Researcher: The target is an HMA domain-containing protein from Magnetospirillum, possibly just one domain of it: MTHAPLPRRLILALDSAADPTTLARVAAIAGIAEISPNDDGRRVTLSYDLNRATLGELEPLLTAAGLVLSRRRLHRWRRGWAAFQDDNIRSNTRLRHQCCCTPPDQR

The starting design is a 67-residue minibinder: QRWEERRRRLQAQLQILYMAAEREIRRIRAEGGGSAEAEAIIREIKYDMRQVYRIQWQLLQQLQQQQ

Backbone model:
Amino acid sequence: MTHAPLPRRLILALDSAADPTTLARVAAIAGIAEISPNDDGRRVTLSYDLNRATLGELEPLLTAAGLVLSRRRLHRWRRGWAAFQDDNIRSNTRLRHQCCCTPPDQR
Amino acid sequence: QRWEERRRRLQAQLQILYMAAEREIRRIRAEGGGSAEAEAIIREIKYDMRQVYRIQWQLLQQLQQQQ
């Protein structure tokens, strides 16, 4: 009973709008269910399956596909927080260590 | 029995994470001075914590069914 998808949805801020070719490459990445641009094109809604990928694992793949993630400090912090939460959730789904989740110190 | 202990641990962990998120929200408001961008990020953090809570609760219920 562990094969049901664990949908995770995040809004990612971009430094430049993604063109359709970039979006198509992102949609083909394993674990990603959908990527949709928001009204202004400078943000995308990313939907993915936590059973298959976390944001920390996806971020370099997103960059390789051509997605230009915002380099603003607050947006980088926001992604780091989300990646930490993803790792925490995955740890709980595996039940490998009963209580071991150590949050990263993000100063 | 053991299941309920895991549920209590998850709830305590989520409470700690909510308090950490609240502290970051206060910091963002203090630095951003109520700007539209700062408030948009705060809304995204709040939404994210609700999503995390829902996912973790669903996982706990699924594991309960596997017992």
């Amino acid at each position: 009973m562990t094969h049901a998808p664990l949908p995770r949805r995040l809004i990612l801020a971009l430094d430049s709008a993604a063109d359709p070719t970039t979006l198509a490459r992102v949609a083909a990445i394993a674990g990603i269910a959908e990527i949709s641009p928001n009204d202004d094109g400078r943000r995308v809604t990313l939907s993915y399956d936590l059973n298959r990928a976390t944001l920390g694992e996806l971020e370099p793949l997103l960059t390789a596909a051509g997605l230009v993630l915002s380099r603003r400090r607050l947006h980088r912090w926001r992604r780091g927080w989300a990646a930490f939460q993803d790792d925490n959730i995955r740890s709980n789904t595996r039940l490998r260590h009963q209580c071991c989740c150590t949050p990263p110190d993000q100063r | 029995q053991r299941w309920e202990e895991r549920r209590r641990r998850l709830q305590a962990q989520l409470q700690i994470l909510y308090m950490a998120a609240e502290r970051e929200i206060r910091r963002i408001r203090a630095e951003g001075g109520g700007s539209a961008e700062a408030e948009a990020i705060i809304r995204e953090i709040k939404y994210d914590m609700r999503q995390v809570y829902r996912i973790q609760w669903q996982l706990l219920q699924q594991l309960q069914q596997q017992q």

What does the site look like?

Modeller: The binder lays two helices against a helical stretch of the target that presents L74, W77, W81, F84, I89 and N92. Nearby are target L6 and several arginines, including R8, R72 and R78. Every structure and binding effect here is a computational call from a predicted interface, with nothing measured. Each trial is compared with the parent, meaning the best design so far.

Researcher: Binder E44, in helix 2, forms a salt bridge with target R43. Would one anticipate E44->K to bind less well than the parent?

Modeller: Yes, weaker binding is anticipated, and the variant has no reliable placement on the target. Reversing the charge probably turns attraction to an arginine-rich patch into repulsion.

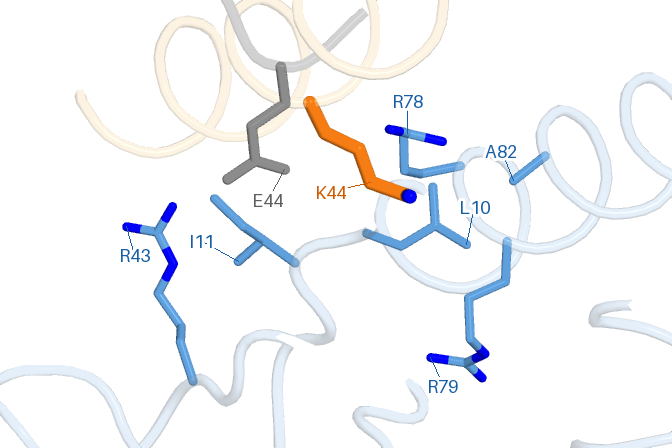
E44->K, overlaid on the parent's pose near target R43 and R78, with the old side chain gray, the new one orange and target residues blue. Here and below, any dashes link polar atoms that lie close in one sampled model; a bond that most other predictions lack is treated as absent in the text.

Researcher: Binder Q66, at the end of helix 2, has no consistent contact with the target. Is Q66->S worth it?

Modeller: Not for binding; no change is expected. Serine makes no lasting contact either, so there seems little to gain or lose here.

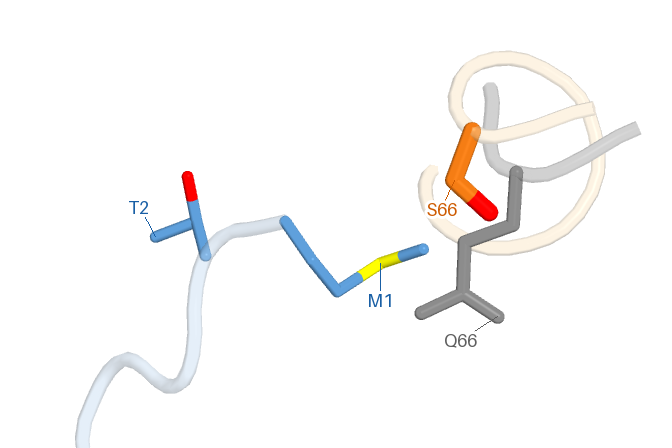
Q66->S, with target M1 and T2.

Researcher: Binder Q51, in helix 2, lies against target R8 and R9, hydrogen bonding to R8 and the backbone of R9. Tag the prediction for Q51->H: better, worse or tie.

Modeller: Worse, with no dependable pose predicted. Histidine can form hydrogen bonds, but its rigid ring probably cannot reproduce the reach and geometry of the flexible glutamine along this target strand.

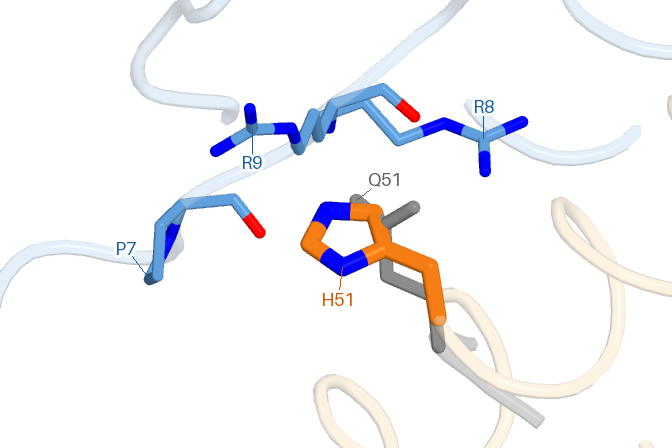
Q51->H, with target P7, R8 and R9.

Researcher: Binder M49, in helix 2, rests against target W81. Is M49->F predicted to be a stronger binder?

Modeller: No, equivalent. The phenylalanine finds no stable contact, which suggests that the methionine's touch on W81 is not decisive. The parent stays.

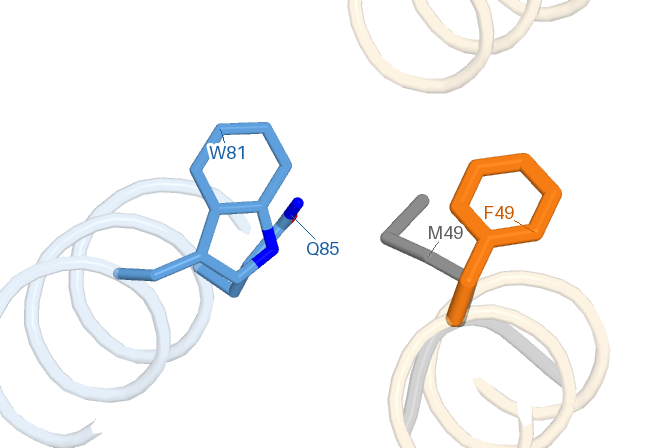
M49->F, with target W81 and Q85.

Researcher: Binder E24 and I45 touch target W77, while binder E44 pairs with target R43 and binder D48 with target R8 and R78. Can E24->D/E44->N/I45->L/D48->E be regarded as beneficial?

Modeller: No, it is predicted to be detrimental, and the pose becomes uncertain. The substitutions look mild, but together they remove a charge and alter side-chain lengths and branching. Any of them could be responsible.

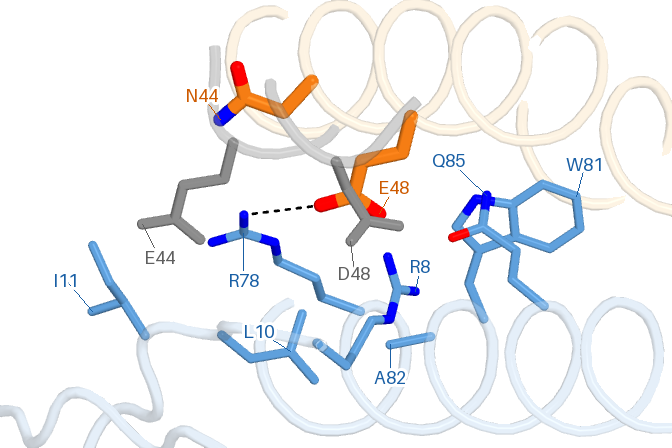
D48->E and E44->N, with target R8, R78, W81 and Q85.

Researcher: Back to binder E44 and its salt bridge with target R43. True or false: E44->P would outperform the parent.

Modeller: False, it is predicted to underperform, without a trustworthy pose. Proline removes the negative charge and lacks the backbone NH that a helix needs, so it may disturb helix 2 as well.

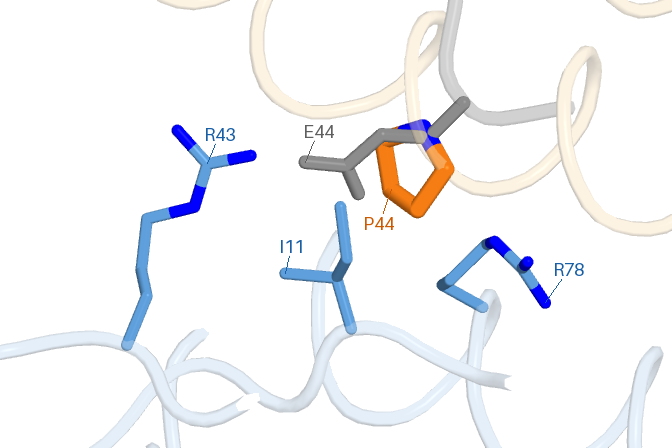
E44->P, overlaid on the parent's pose, with target I11, R43 and R78.

Researcher: Binder Q13 hydrogen bonds to target N92, binder Y47 grazes target R9, and binder L59 sits against target L6 and T93. Binder Q66 is free. Would one anticipate weaker binding from Q13->V/Y47->E/L59->W/Q66->H?

Modeller: No, comparable binding is anticipated. The tryptophan meets target T93 and R96, leaving L6, and the other new residues make no regular contact. Gains and losses may cancel, and the parent is kept.

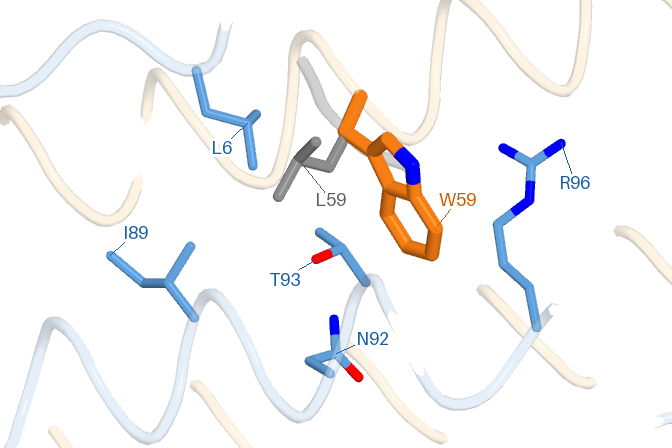
L59->W, with target L6, N92, T93 and R96.

Researcher: In helix 2, E37 pairs with target R72, V52 touches target Q85 and I89, I55 also touches that I89, and Q62 has no settled partner. Is E37->Q/V52->I/I55->E/Q62->T worth it?

Modeller: Probably not; binding is predicted to fall, and no convincing pose emerges. Putting a charge against hydrophobic I89 is a plausible cause, as is losing the salt bridge, but the effects cannot be separated.

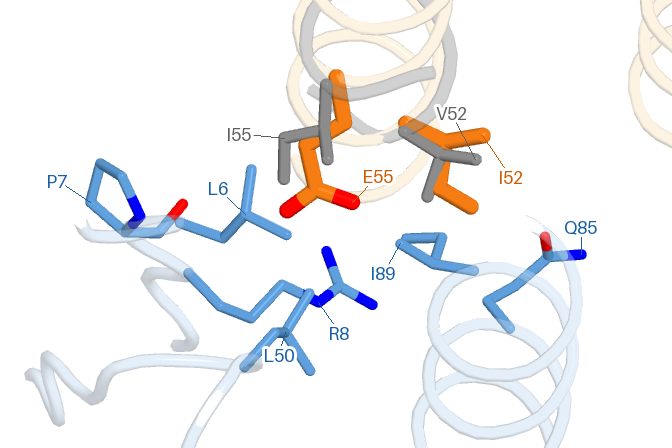
I55->E and V52->I, overlaid on the parent's pose, with target L6, L50, Q85 and I89.

Researcher: Binder R2, W3 and R6, early in helix 1, have no persistent contacts. Binder Q56 touches target I89 and hydrogen bonds to target N92. How is R2->E/W3->F/R6->I/Q56->N tagged?

Modeller: Better, by prediction, and it becomes the parent. Binder I6 meets target L95, binder E2 brushes target C99, and F3 stays free. Binder N56 keeps the bond to N92. Binder E44, I55 and L59 also gain contact with target R78, L6 and N92, respectively. Shedding positive charge may suit this arginine-rich target, though no single substitution can take the credit.

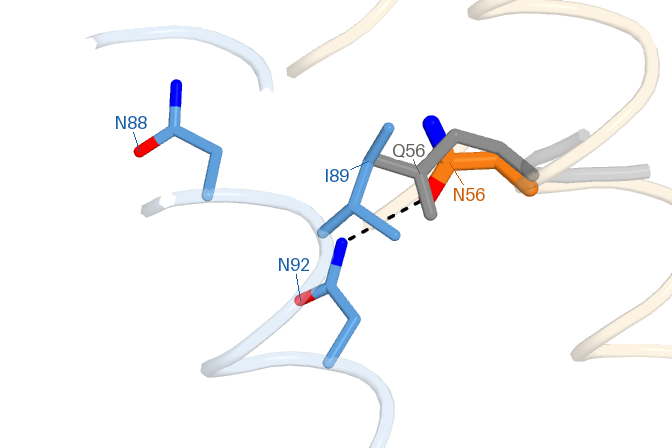
Q56->N, with target N88, I89 and N92.

Researcher: Binder L59 now nestles among target L6, N92, T93 and R96. Is L59->I a stronger binder in the predictions?

Modeller: Yes, stronger, and it is carried forward. Isoleucine touches the same residues, so the contacts do not explain the gain. Its branch nearer the backbone may simply fit the space more snugly.

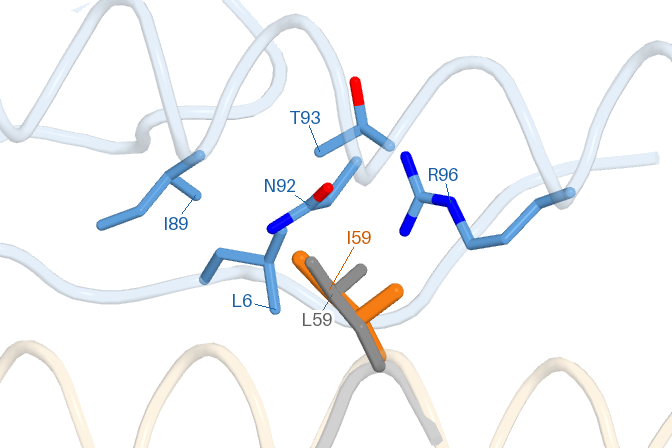
L59->I, with target L6, N92, T93 and R96.

Researcher: In this parent, binder Q62 lies along target R96 and hydrogen bonds to it. Can Q62->R be regarded as beneficial?

Modeller: No, it is predicted to be detrimental. The arginine instead bonds to the backbone of target A4 and P5, and binder I59 also loses R96. Repulsion between the arginines may outweigh the new hydrogen bonds.

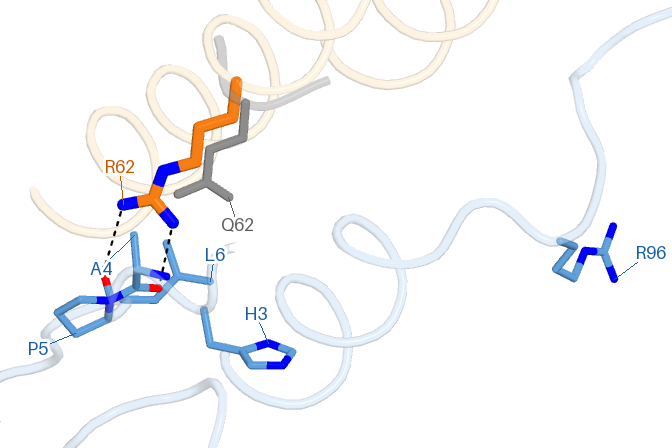
Q62->R, with target A4, P5 and R96.

Researcher: Binder A20, in helix 1, touches target W81. True or false: A20->L would outperform the parent.

Modeller: True, it is predicted to do so by a wide margin, and it becomes the parent. Leucine reaches both target W81 and F84, probably covering aromatic surface that alanine leaves exposed. Other contacts rearrange: binder E24 shifts from target W77 to W81, and binder I45 leaves W77. Binder R27 now meets W77, and binder E31 reaches target R73.

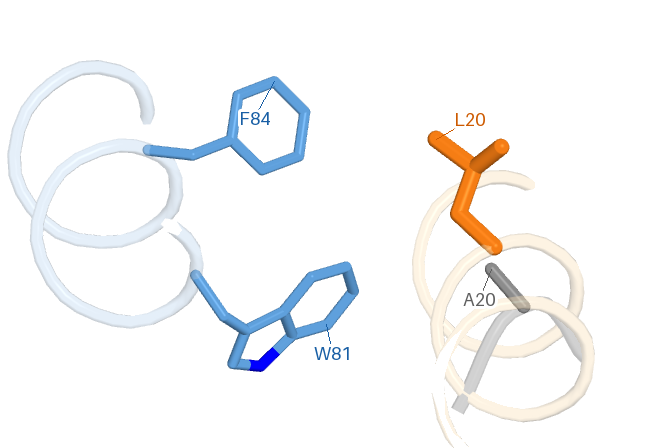
A20->L, with target W81 and F84.

Researcher: Binder E44 now lies against target R78 and forms its salt bridge there. Would one anticipate E44->Q to bind less well?

Modeller: Yes, much weaker binding is anticipated. Glutamine still touches R78 and hydrogen bonds to it, but the salt bridge is gone. Binder L20 also loses target F84, and binder R27 loses target W77. Since glutamine nearly matches glutamate in shape, charge is the likely requirement, consistent with the lysine and proline results.

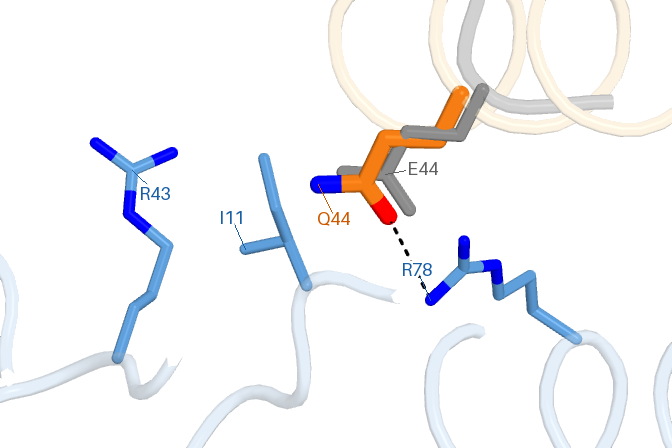
E44->Q, with target I11, R43 and R78.

Researcher: Binder Q1, at the N-terminus, does not engage the target in any regular way. Is Q1->S worth it?

Modeller: Not for binding; it is expected to stay the same. Serine is equally uninvolved, and although binder Q66 loses its touch on target R96, that seems to matter little.

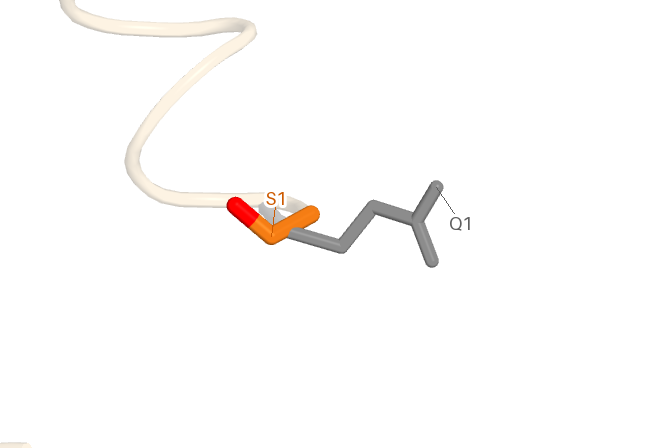
Q1->S, with no target residue close enough to draw.

Researcher: Binder Q62 now hydrogen bonds to the backbone of target A4 as well as to target R96. Better, worse or tie for Q62->E?

Modeller: Worse is the prediction, even though glutamate forms a salt bridge with R96. The bond to A4 disappears, perhaps because glutamate cannot donate a hydrogen bond. With arginine also faring poorly, the position seems to suit a neutral amide that can both donate and accept.

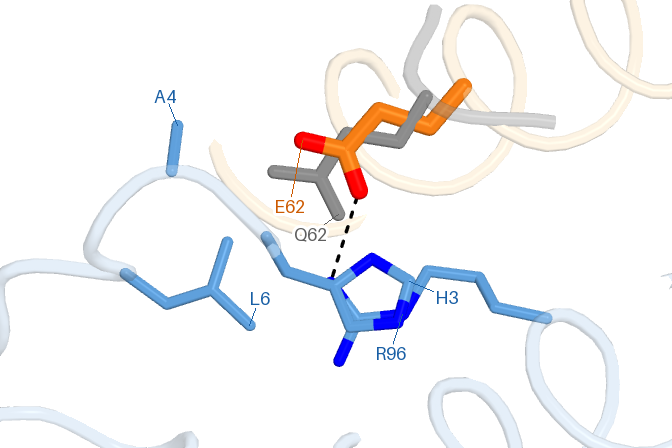
Q62->E, with target A4, L6 and R96.

Researcher: Binder Q13, in helix 1, hydrogen bonds to target N92. Is Q13->S predicted to bind more strongly?

Modeller: No, far more weakly. Serine only skims target N88, apparently too short to reach N92. Further along the helix, binder R27 loses target W77 and binder E31 loses target R73. Valine also gave up the N92 bond in a tied trial, with other substitutions and an earlier parent, so the cost may depend on context and on these wider shifts.

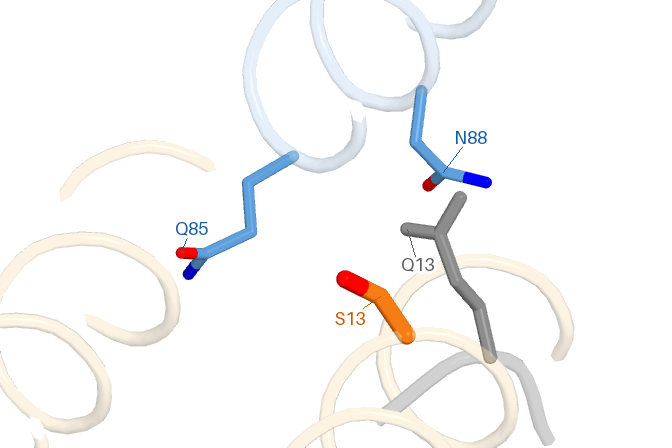
Q13->S, with the parent overlaid on the variant's pose, near target Q85 and N88.

Researcher: Binder G32 just brushes target L74. Binder E37 pairs with target R72 and contacts L74 and H75, binder D48 bridges target R8 and R78, and binder L63 touches target L95 and R96. Can G32->S/E37->M/D48->G/L63->V be regarded as beneficial?

Modeller: No, it is predicted to be highly detrimental. Serine changes little, and methionine keeps the same neighbours without the polar bonds. Glycine hardly reaches target R8 and Q85, while valine retains only R96. The lost salt bridges are likely contributors, and glycine may loosen the helix, but the blame cannot be divided.

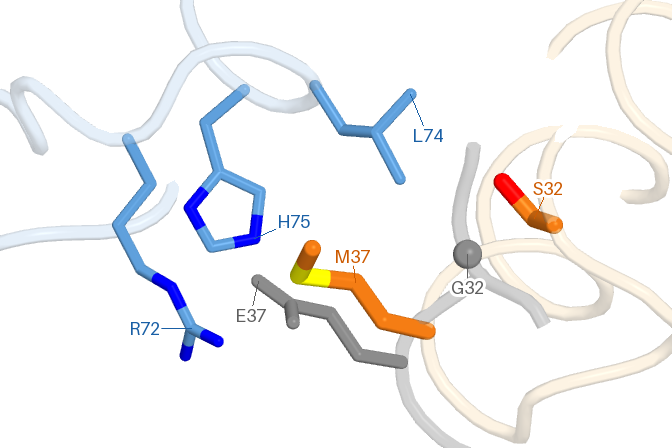
E37->M and G32->S, with target R72, L74 and H75.

Researcher: Binder E24 touches target W81, and binder I41 spans target L74, H75 and R78. Binder N56 bonds to target N92, and binder L63 meets target L95 and R96. True or false: E24->L/I41->V/N56->Q/L63->F would outperform the parent.

Modeller: False, it is predicted to underperform badly. Leucine adds target W77 and glutamine keeps the N92 bond, but valine holds only R78 and phenylalanine only R96. Binder E31 also loses contact with target R73 and L74, and binder D48 its salt bridge to target R8. Looser packing around L74 may contribute, though no substitution is isolated.

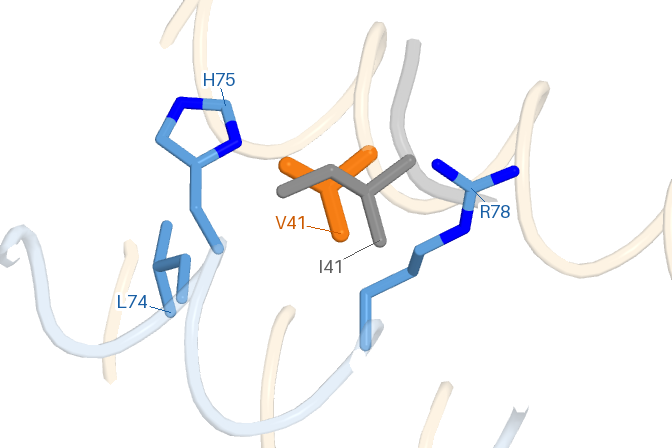
I41->V, with target L74, H75 and R78.

Researcher: Which design is best overall?

Modeller: The one carrying R2->E/W3->F/R6->I/A20->L/Q56->N/L59->I. It has a confidently modelled interface and is predicted to bind far better than the start: QEFEEIRRRLQAQLQILYMLAEREIRRIRAEGGGSAEAEAIIREIKYDMRQVYRINWQILQQLQQQQ

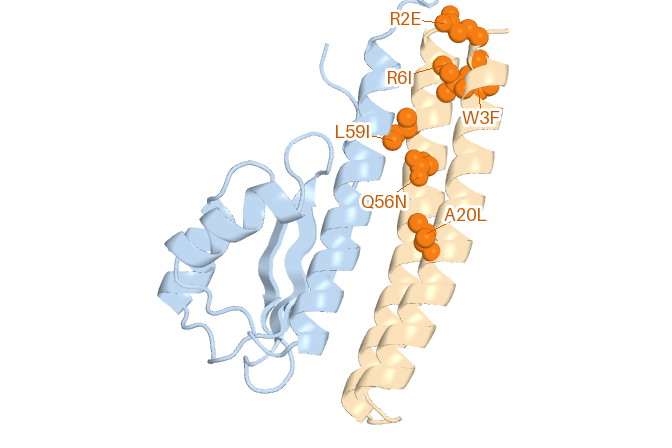
The final complex, with the target pale blue, the binder pale orange and side chains that differ from the start as orange spheres.

Researcher: What does this target want from a binder?

Modeller: The predictions favor well-fitted hydrophobic side chains flanked by acidic ones. The clearest gains are leucine at binder position 20, against target W81 and F84, and isoleucine at 59, among target L6, N92, T93 and R96. Binder I41, I55 and L63 extend the packing, although their importance is inferred from contacts and combined substitutions.

Among the acids, binder E44 beside target R78 has the firmest support. Binder E31, E37 and D48 also pair with target arginines in the model. Elsewhere, neutral amides are favored: binder Q13 and N56 at target N92, binder Q51 along the target R9 backbone, and binder Q62 between target A4 and R96.

The predictions argue against removing or reversing the charge at binder position 44, shortening 13 to serine, placing histidine at 51, or putting either charge at 62, even when that creates a salt bridge. Serine at binder position 1 or 66 makes no predicted difference.